# Side-chain requirements of a nanobody against a DUF2835 protein

The target is a DUF2835 domain-containing protein from Alteromonadaceae, possibly a single domain of it. Its site combines a largely nonpolar patch of strand and helix with charged side chains nearby. The binder is a nanobody, numbered sequentially like the target rather than by an antibody scheme.

Target sequence: MKIYFFNLRLSYEECRPLYLGTVQNMIVRTDSGERVQLPVANLRPYVEMQGLQGRFRLMVNEQNKIHSLERVS

Starting nanobody: QVQLQESGGGLVQAGGSLTLSCAVSGLTDNIYIIGWFRQAPGKEREFVAAINLLLDKAYYTDSVKGRFTISRDNAKNTVFLQMNSLKPEDTAVYYCAAGRYIIGTKYYDESEYDYWGQGTQVTVSS

Here is the predicted structure of the unmutated complex.
Amino acid sequence: MKIYFFNLRLSYEECRPLYLGTVQNMIVRTDSGERVQLPVANLRPYVEMQGLQGRFRLMVNEQNKIHSLERVS
Amino acid sequence: QVQLQESGGGLVQAGGSLTLSCAVSGLTDNIYIIGWFRQAPGKEREFVAAINLLLDKAYYTDSVKGRFTISRDNAKNTVFLQMNSLKPEDTAVYYCAAGRYIIGTKYYDESEYDYWGQGTQVTVSS
């Protein structure tokens, strides 16, 4: 099990790809510099009126499949 | 594999206009940022402008705001840099570059761009 942390600060406009039907995955950069691909569906629940803000914990298994993504602050 | 080819450079008088083109091939989708950088003789390469193909959003360095416009065609195979009100200090080799869009990308940072063209010379005479 691998654990990554990253922070996001996106405006509501910048969140548009998260709820469009044409993009299924996006890439985030973790605190340690890794580029990790996430399903857009995993981020969409965190989009609010002011956009997407917070610190996230990502857990992936040895096959690089997402175990969990949670906002922790 | 992504490949980039610049064209449209040349010699122009101060106050004039020039349009640079960047022909882009090999994109697998629209999740890319396309940028223009420039390098004057004896200076470090610097950011000029970028367009996020997914968000359809443009970014500019301060010295070119209001004078330069970055855009793309409907087929998304060509990115343009329209340069108006040109000054002698705009003289440089202009490079087109492409990188994968990552949420939070620093569009002005060369390390975000993995693919580069060979450059086209722009010379602005006084």
């Amino acid at each position: 099990m691998k654990i990554y942390f990253f922070n996001l600060r996106l405006s509501y406009e910048e969140c548009r790809p998260l709820y469009l039907g044409t993009v299924q995955n996006m890439i985030v950069r973790t605190d340690s510099g890794e580029r990790v691909q996430l399903p857009v569906a995993n981020l969409r629940p965190y989009v609010e009126m002011q956009g997407l803000q917070g610190r996230f914990r990502l857990m992936v298994n040895e096959q690089n499949k997402i175990h969990s993504l949670e906002r922790v602050s | 594999q992504v490949q980039l080819q610049e064209s449209g450079g040349g010699l122009v008088q101060a106050g004039g206009s020039l349009t640079l083109s960047c022909a882009v091939s090999g994109l697998t989708d629209n999740i890319y940022i396309i940028g223009w950088f420039r390098q004057a003789p004896g200076k470090e390469r610097e950011f000029v402008a970028a367009i996020n193909l997914l968000l359809d959003k443009a970014y500019y360095t301060d010295s070119v705001k209001g004078r330069f416009t970055i855009s793309r065609d409907n087929a998304k195979n060509t990115v343009f840099l329209q340069m108006n009100s040109l000054k002698p200090e705009d003289t440089a080799v202009y490079y087109c570059a492409a990188g994968r869009y990552i949420i939070g990308t620093k569009y002005y940072d060369e390390s975000e761009y993995d693919y580069w063209g060979q450059g086209t010379q722009v010379t602005v005479s006084s």

Initially, the nanobody's CDR3 lies along the target strand running from Met26 to Arg29, while CDR2 meets the helix bearing target Glu14 and Pro17. All structures and binding effects described here come from computational prediction, not from experiment. Each trial mutates the best design so far, called the reference, and is compared with it.

## 1. Ile102Thr

Ile102Thr, in CDR3, is predicted to be deleterious. The isoleucine rests against target Ile27, Val28, Arg29 and Arg35, whereas the mutant has no reliably modelled binding mode. Threonine keeps the β-branch but is smaller and polar, so it probably covers this surface less well.

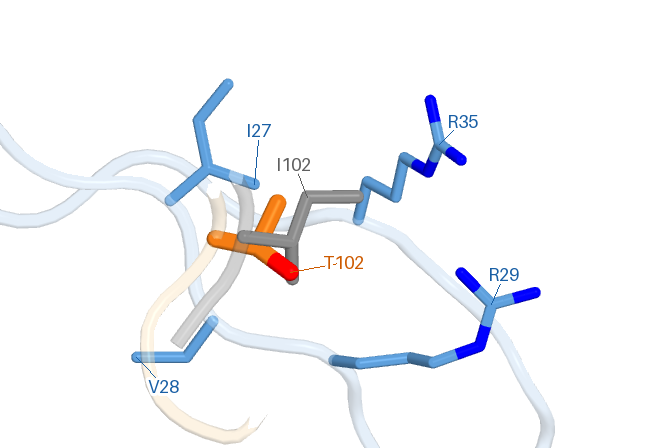
Ile102Thr beside target Ile27, Val28, Arg29 and Arg35, with the old side chain gray, the new one orange and target residues blue. Here and below, any dashes link polar atoms that lie close in one sampled model; the text goes by what most predictions agree on, which may be fewer bonds.

## 2. Leu54Arg and Ile103Ala

Together, Leu54Arg and Ile103Ala reduce predicted binding. CDR2 Leu54 normally contacts target Pro17 and Met26, while CDR3 Ile103 fits against target Leu8, Leu10, Met26 and Val28 and forms a backbone hydrogen bond with Ile27. The mutant's placement is uncertain. Either the added charge or the lost nonpolar bulk could be responsible.

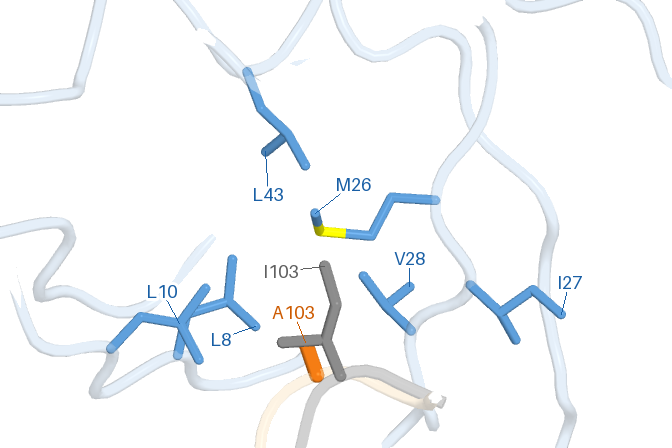
Ile103Ala with target Leu8, Leu10, Met26, Ile27 and Val28.

## 3. Tyr32Gln

Tyr32Gln underperforms badly in silico. This CDR1 tyrosine has no persistent target contact, yet without it the complex cannot be modelled with confidence. Contacts do not explain the loss; the ring may support the binding loops from within the nanobody.

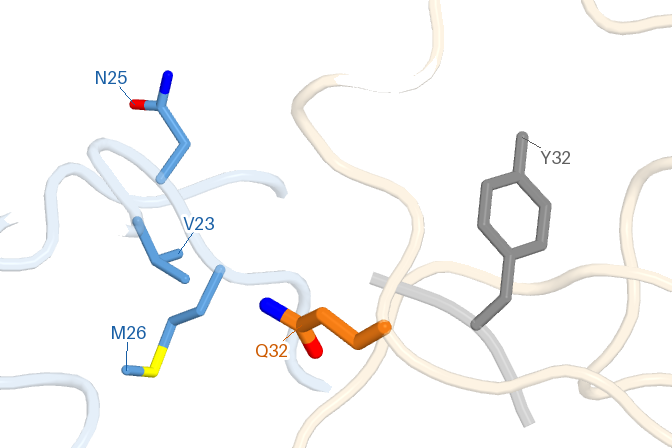
Tyr32Gln near target Val23, Asn25 and Met26.

## 4. Arg100Glu

Predicted affinity decreases with Arg100Glu. The CDR3 arginine only grazes target Ile27, and the mutant adopts no dependable orientation. Although target Arg35 is nearby, a negative charge may be unfavorable in a loop already carrying Glu112 and Asp114.

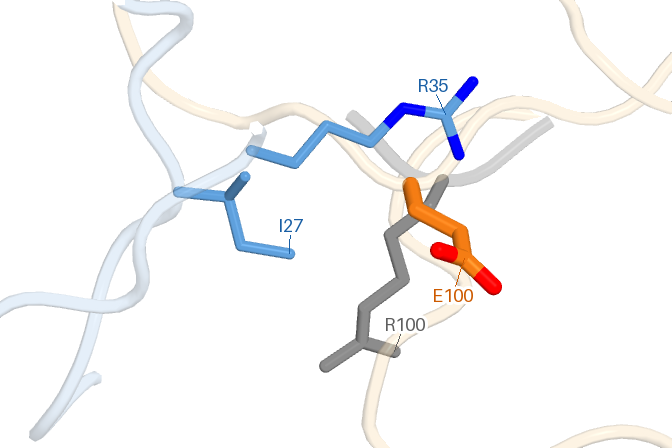
Arg100Glu with target Ile27 and Arg35.

## 5. Ile102Ala

Ile102Ala is predicted to weaken binding. As with threonine, a well-defined complex is lost. A methyl group can replace little of isoleucine's contact with target Ile27, Val28, Arg29 and Arg35. Since alanine is nonpolar, the two results together suggest that size matters here.

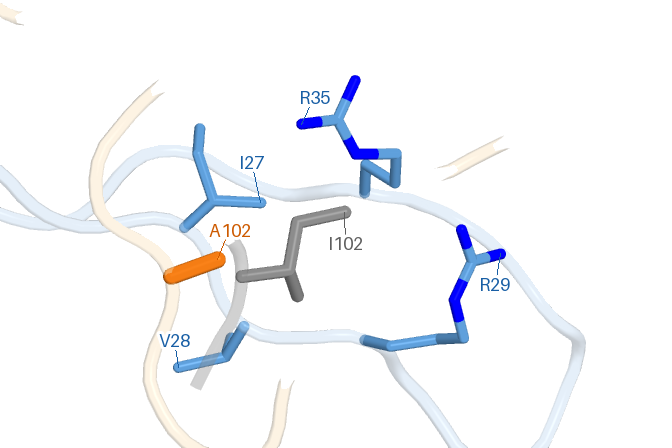
Ile102Ala facing target Ile27, Val28, Arg29 and Arg35.

## 6. Ile103Leu

Ile103Leu outperforms the starting design in silico and becomes the reference. Leucine retains target Leu10, Met26 and Val28 and the backbone bond to Ile27, although the Leu8 contact lapses. Binder Leu55 also gains contact with target Arg16. Moving the branch one carbon outward may suit the hydrophobic patch better at unchanged volume.

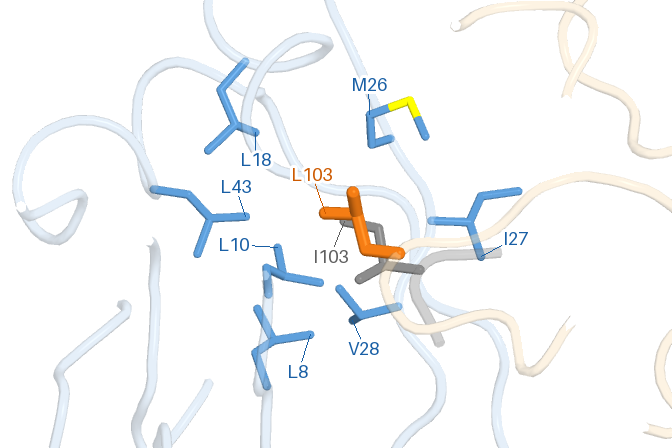
Ile103Leu among target Leu8, Leu10, Met26, Ile27 and Val28.

## 7. Arg100Tyr

Arg100Tyr is predicted to be neutral and is not retained. In this reference the arginine brushes target Arg35, while the tyrosine lies against Ile27. Positive charge therefore seems dispensable, and the earlier result may reflect a specific intolerance of glutamate.

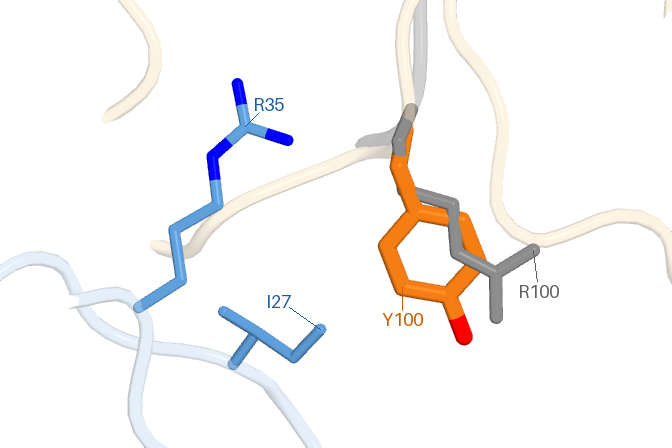
Arg100Tyr beside target Ile27 and Arg35.

## 8. Tyr107Ser

With Tyr107Ser, predicted binding is improved, and the mutation is carried forward. Neither side chain at this CDR3 position has a lasting target contact. Elsewhere, binder Arg100 settles against target Ile27, and binder Leu55 stops packing against target Arg16. The benefit is presumably indirect, perhaps a small adjustment of the loop.

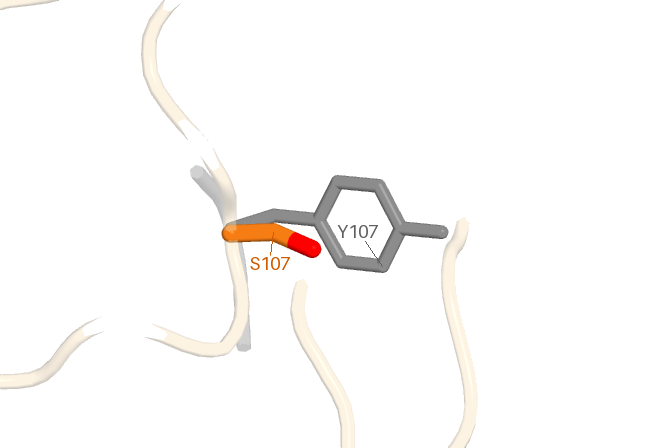
Tyr107Ser, with no target residue close enough to be drawn.

## 9. Asp56Trp and Lys106Glu

The pair Asp56Trp and Lys106Glu is predicted to be beneficial, and both enter the reference. CDR2 Asp56 only skims target Arg16, tryptophan makes no stable contact, and CDR3 position 106 makes none before or after. Binder Lys57, however, gains a salt bridge with target Glu14, while binder Leu55 loses a backbone hydrogen bond to target Arg16. CDR2 may have shifted, but neither mutation can be credited individually.

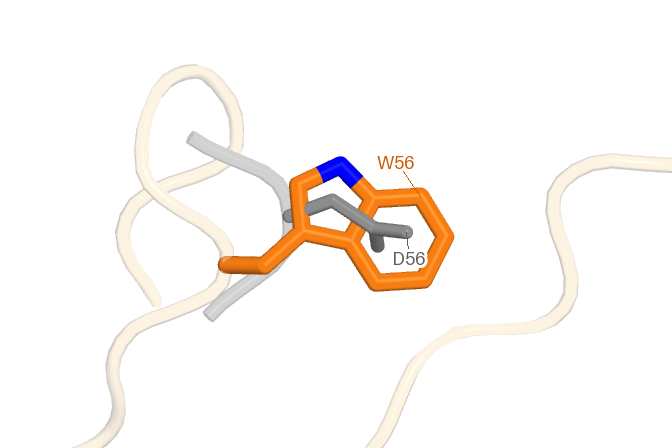
Asp56Trp, with no target residue near enough to appear.

## 10. Leu54Ile and Leu103Asn

Predicted affinity decreases sharply with Leu54Ile and Leu103Asn, and no convincing complex emerges. In the reference, Leu54 contacts target Pro17 and Met26, and Leu103 again reaches Leu8 alongside Leu10, Met26 and Val28. Burying a polar amide there is plausibly costly, although altered branching at position 54 may contribute.

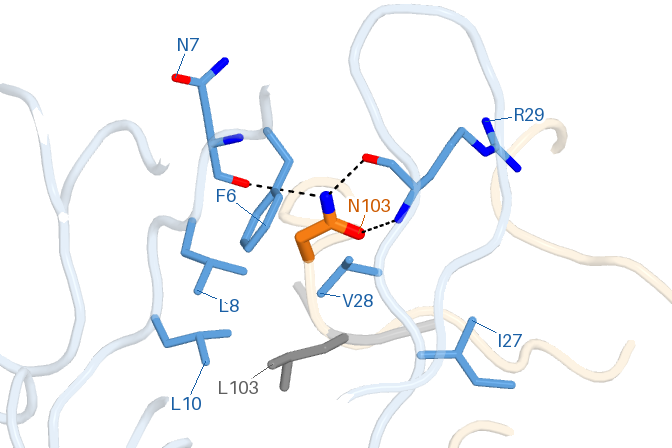
Leu103Asn with target Leu8, Leu10, Ile27 and Val28.

## 11. Leu103Val

Leu103Val underperforms the reference in silico. Valine keeps the backbone bond and the contacts with target Leu8, Leu10 and Met26, but exchanges packing against Val28 for Ile27. CDR1 Ile31 also loses its contact with target Met26. The shorter, β-branched side chain appears to fill the patch less well.

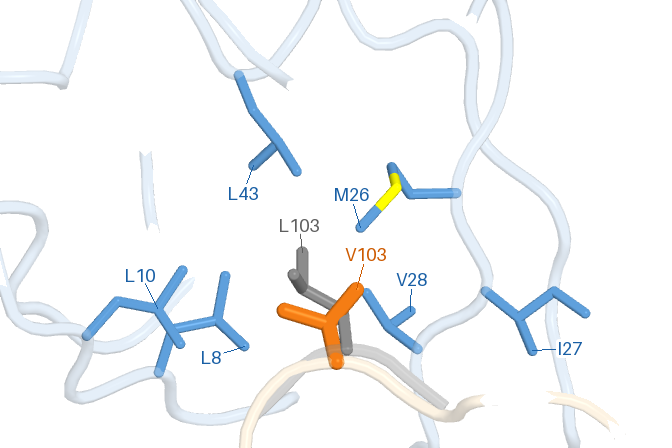
Leu103Val among target Leu8, Leu10, Met26, Ile27 and Val28.

## 12. Leu103Phe

Leu103Phe reduces predicted binding. The backbone bond survives and the ring contacts target Leu18 and Met26, but no longer Leu8, Leu10 or Val28. Binder Ile31, Leu54 and Tyr101 all lose their packing against target Met26, suggesting that the bulky ring displaces the surrounding interface.

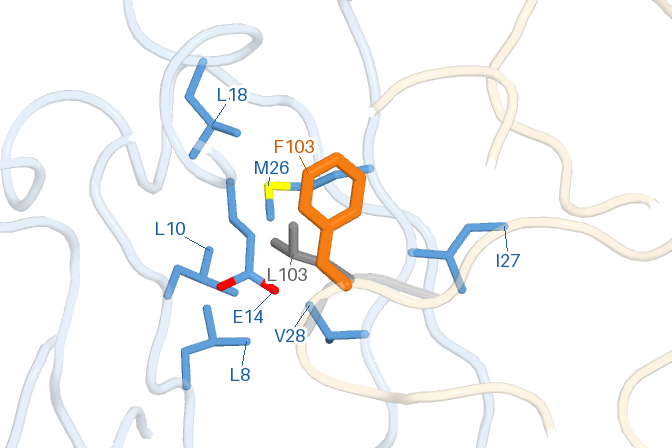
Leu103Phe with target Leu8, Leu10, Leu18, Met26 and Val28.

## 13. Leu103Ser and Gly104Met

Combining Leu103Ser with Gly104Met is predicted to be strongly deleterious, and the binding mode becomes uncertain. Serine cannot reproduce leucine's nonpolar packing. Methionine replaces a glycine that lightly touches target Leu10, and could crowd that spot or restrict the backbone. Their effects cannot be separated.

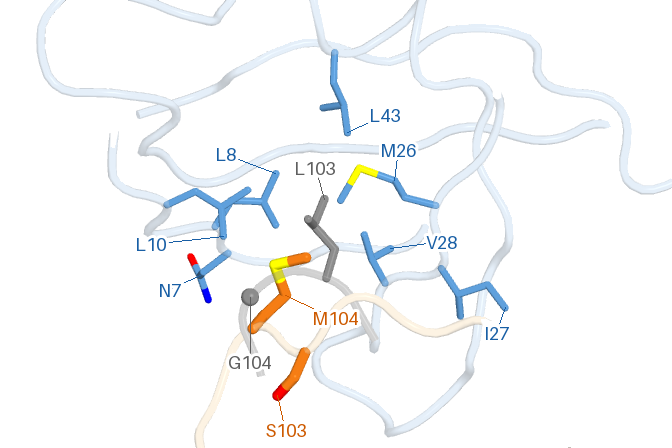
Leu103Ser and Gly104Met near target Leu8, Leu10, Met26 and Val28.

## 14. Ile31Met

Predicted binding is essentially unchanged by Ile31Met, so the reference stands. Methionine preserves this CDR1 position's contacts with target Val23 and Met26 and adds Asn25. Either hydrophobic side chain seems adequate, and the extra contact brings no evident benefit.

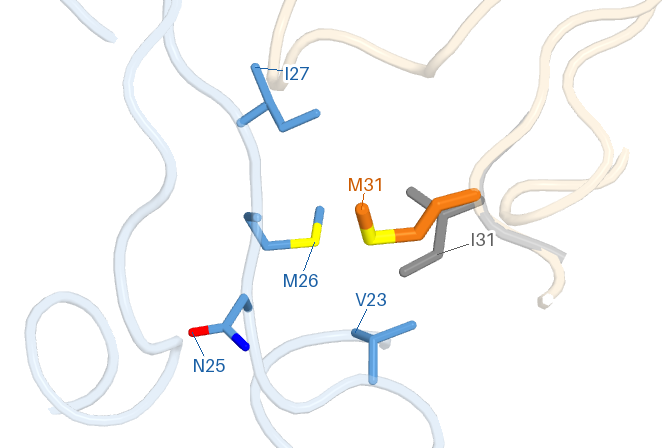
Ile31Met against target Val23, Asn25 and Met26.

## 15. Leu103Ile

The reversion Leu103Ile lowers predicted affinity. Isoleucine keeps target Leu10, Met26, Val28 and the backbone bond but loses Leu8. Leucine was also favored in trial 6, when it was the one missing Leu8, so overall shape is a likelier explanation than that contact.

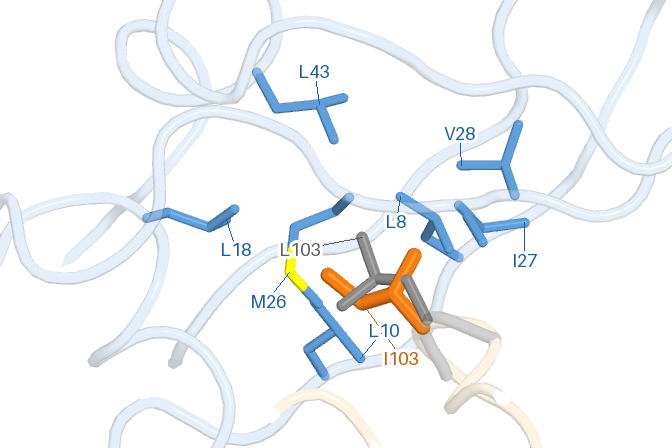
Leu103Ile among target Leu8, Leu10, Met26, Ile27 and Val28.

## 16. Lys57Gln

Lys57Gln performs about as well as the reference in silico and is not adopted. The CDR2 salt bridge with target Glu14 gives way to a glancing contact. This ion pair apparently contributes little, as is common when water competes for the charges, and is unlikely to explain trial 9 by itself.

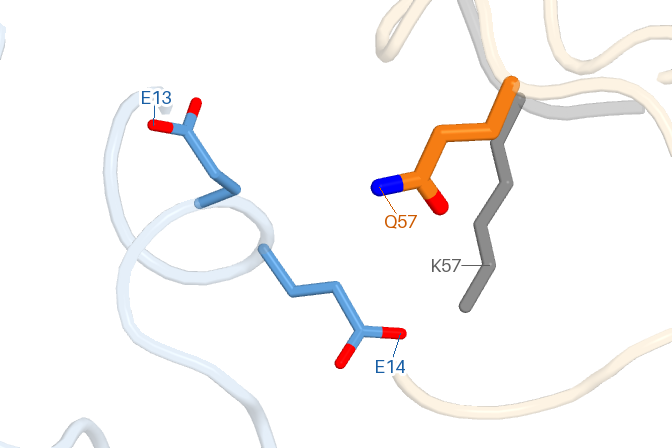
Lys57Gln near target Glu13 and Glu14.

## 17. Tyr101Asp

Predicted binding is greatly reduced by Tyr101Asp. The CDR3 tyrosine lies against target Met26, whereas aspartate makes only marginal contact with Met26 and Ile27. Binder Leu54 also moves from target Met26 to Val23. A short, charged side chain is probably a poor substitute for an aromatic face over methionine.

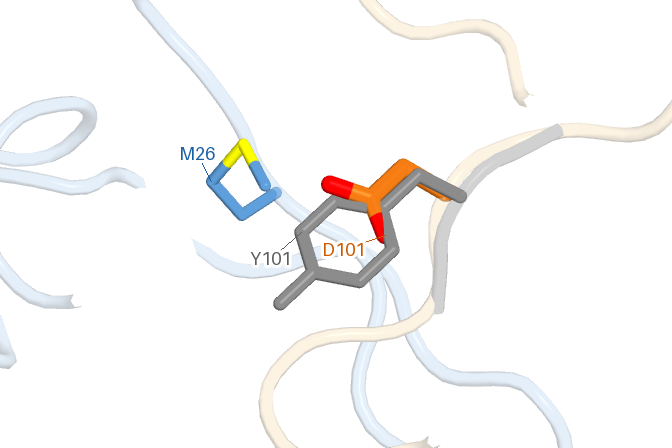
Tyr101Asp beside target Met26.

## 18. Leu55Gly

Leu55Gly causes a large decrease in predicted affinity. The CDR2 leucine rests on target Glu14 and Pro17, while glycine maintains no target contact. The mutation removes nonpolar coverage of the helix and may also loosen the loop.

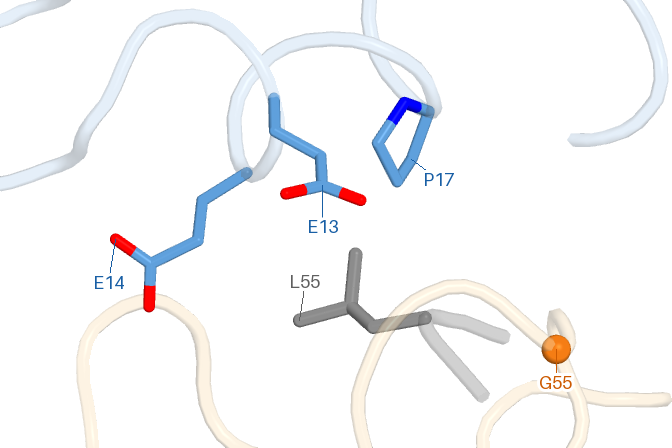
Leu55Gly with target Glu13, Glu14 and Pro17.

## The final design

The best design is the reference established in trial 9, carrying Asp56Trp, Ile103Leu, Lys106Glu and Tyr107Ser. It far outperforms the starting nanobody in silico, and its interface is modelled with confidence.

Final nanobody: QVQLQESGGGLVQAGGSLTLSCAVSGLTDNIYIIGWFRQAPGKEREFVAAINLLLWKAYYTDSVKGRFTISRDNAKNTVFLQMNSLKPEDTAVYYCAAGRYILGTESYDESEYDYWGQGTQVTVSS

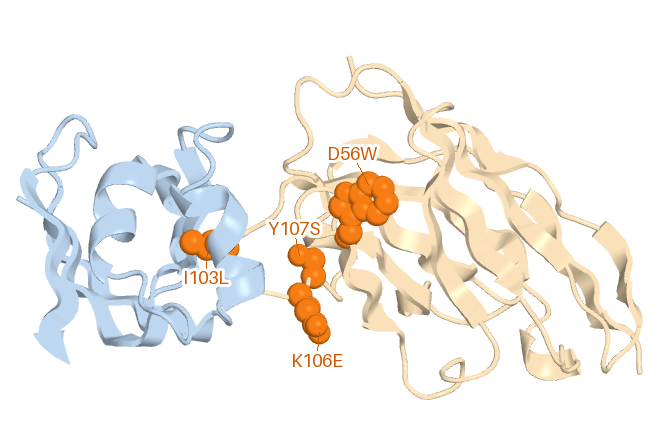
The final complex, with the target pale blue, the binder pale orange and side chains that differ from the start as orange spheres.

## What the target wants from a binder

The predictions favor a hydrophobic interface built around target Met26 and its strand. In CDR3, they favor tyrosine at 101 over Met26, a substantial aliphatic residue such as isoleucine at 102, and leucine at 103, packed against target Leu8, Leu10, Met26 and Val28 with its backbone bonded to Ile27. Isoleucine, valine and phenylalanine at 103 all keep that bond yet underperform, pointing to side-chain shape.

Around this core, binder Leu55 covers target Glu14 and Pro17, and isoleucine or methionine at 31 covers target Val23 and Met26. Binder Leu54 spans target Pro17 and Met26, though it is never mutated alone. Of the salt bridges, binder Lys57 with target Glu14 appears optional, and binder Glu112 with target Arg29 is untested.

Positions without steady target contact also matter: the predictions favor keeping Tyr32 and adopting Ser107 and the Trp56–Glu106 combination. They disfavor acidic residues at 100 or 101, smaller residues at 102, glycine at 55, and the paired mutations that place a small or polar residue at 103.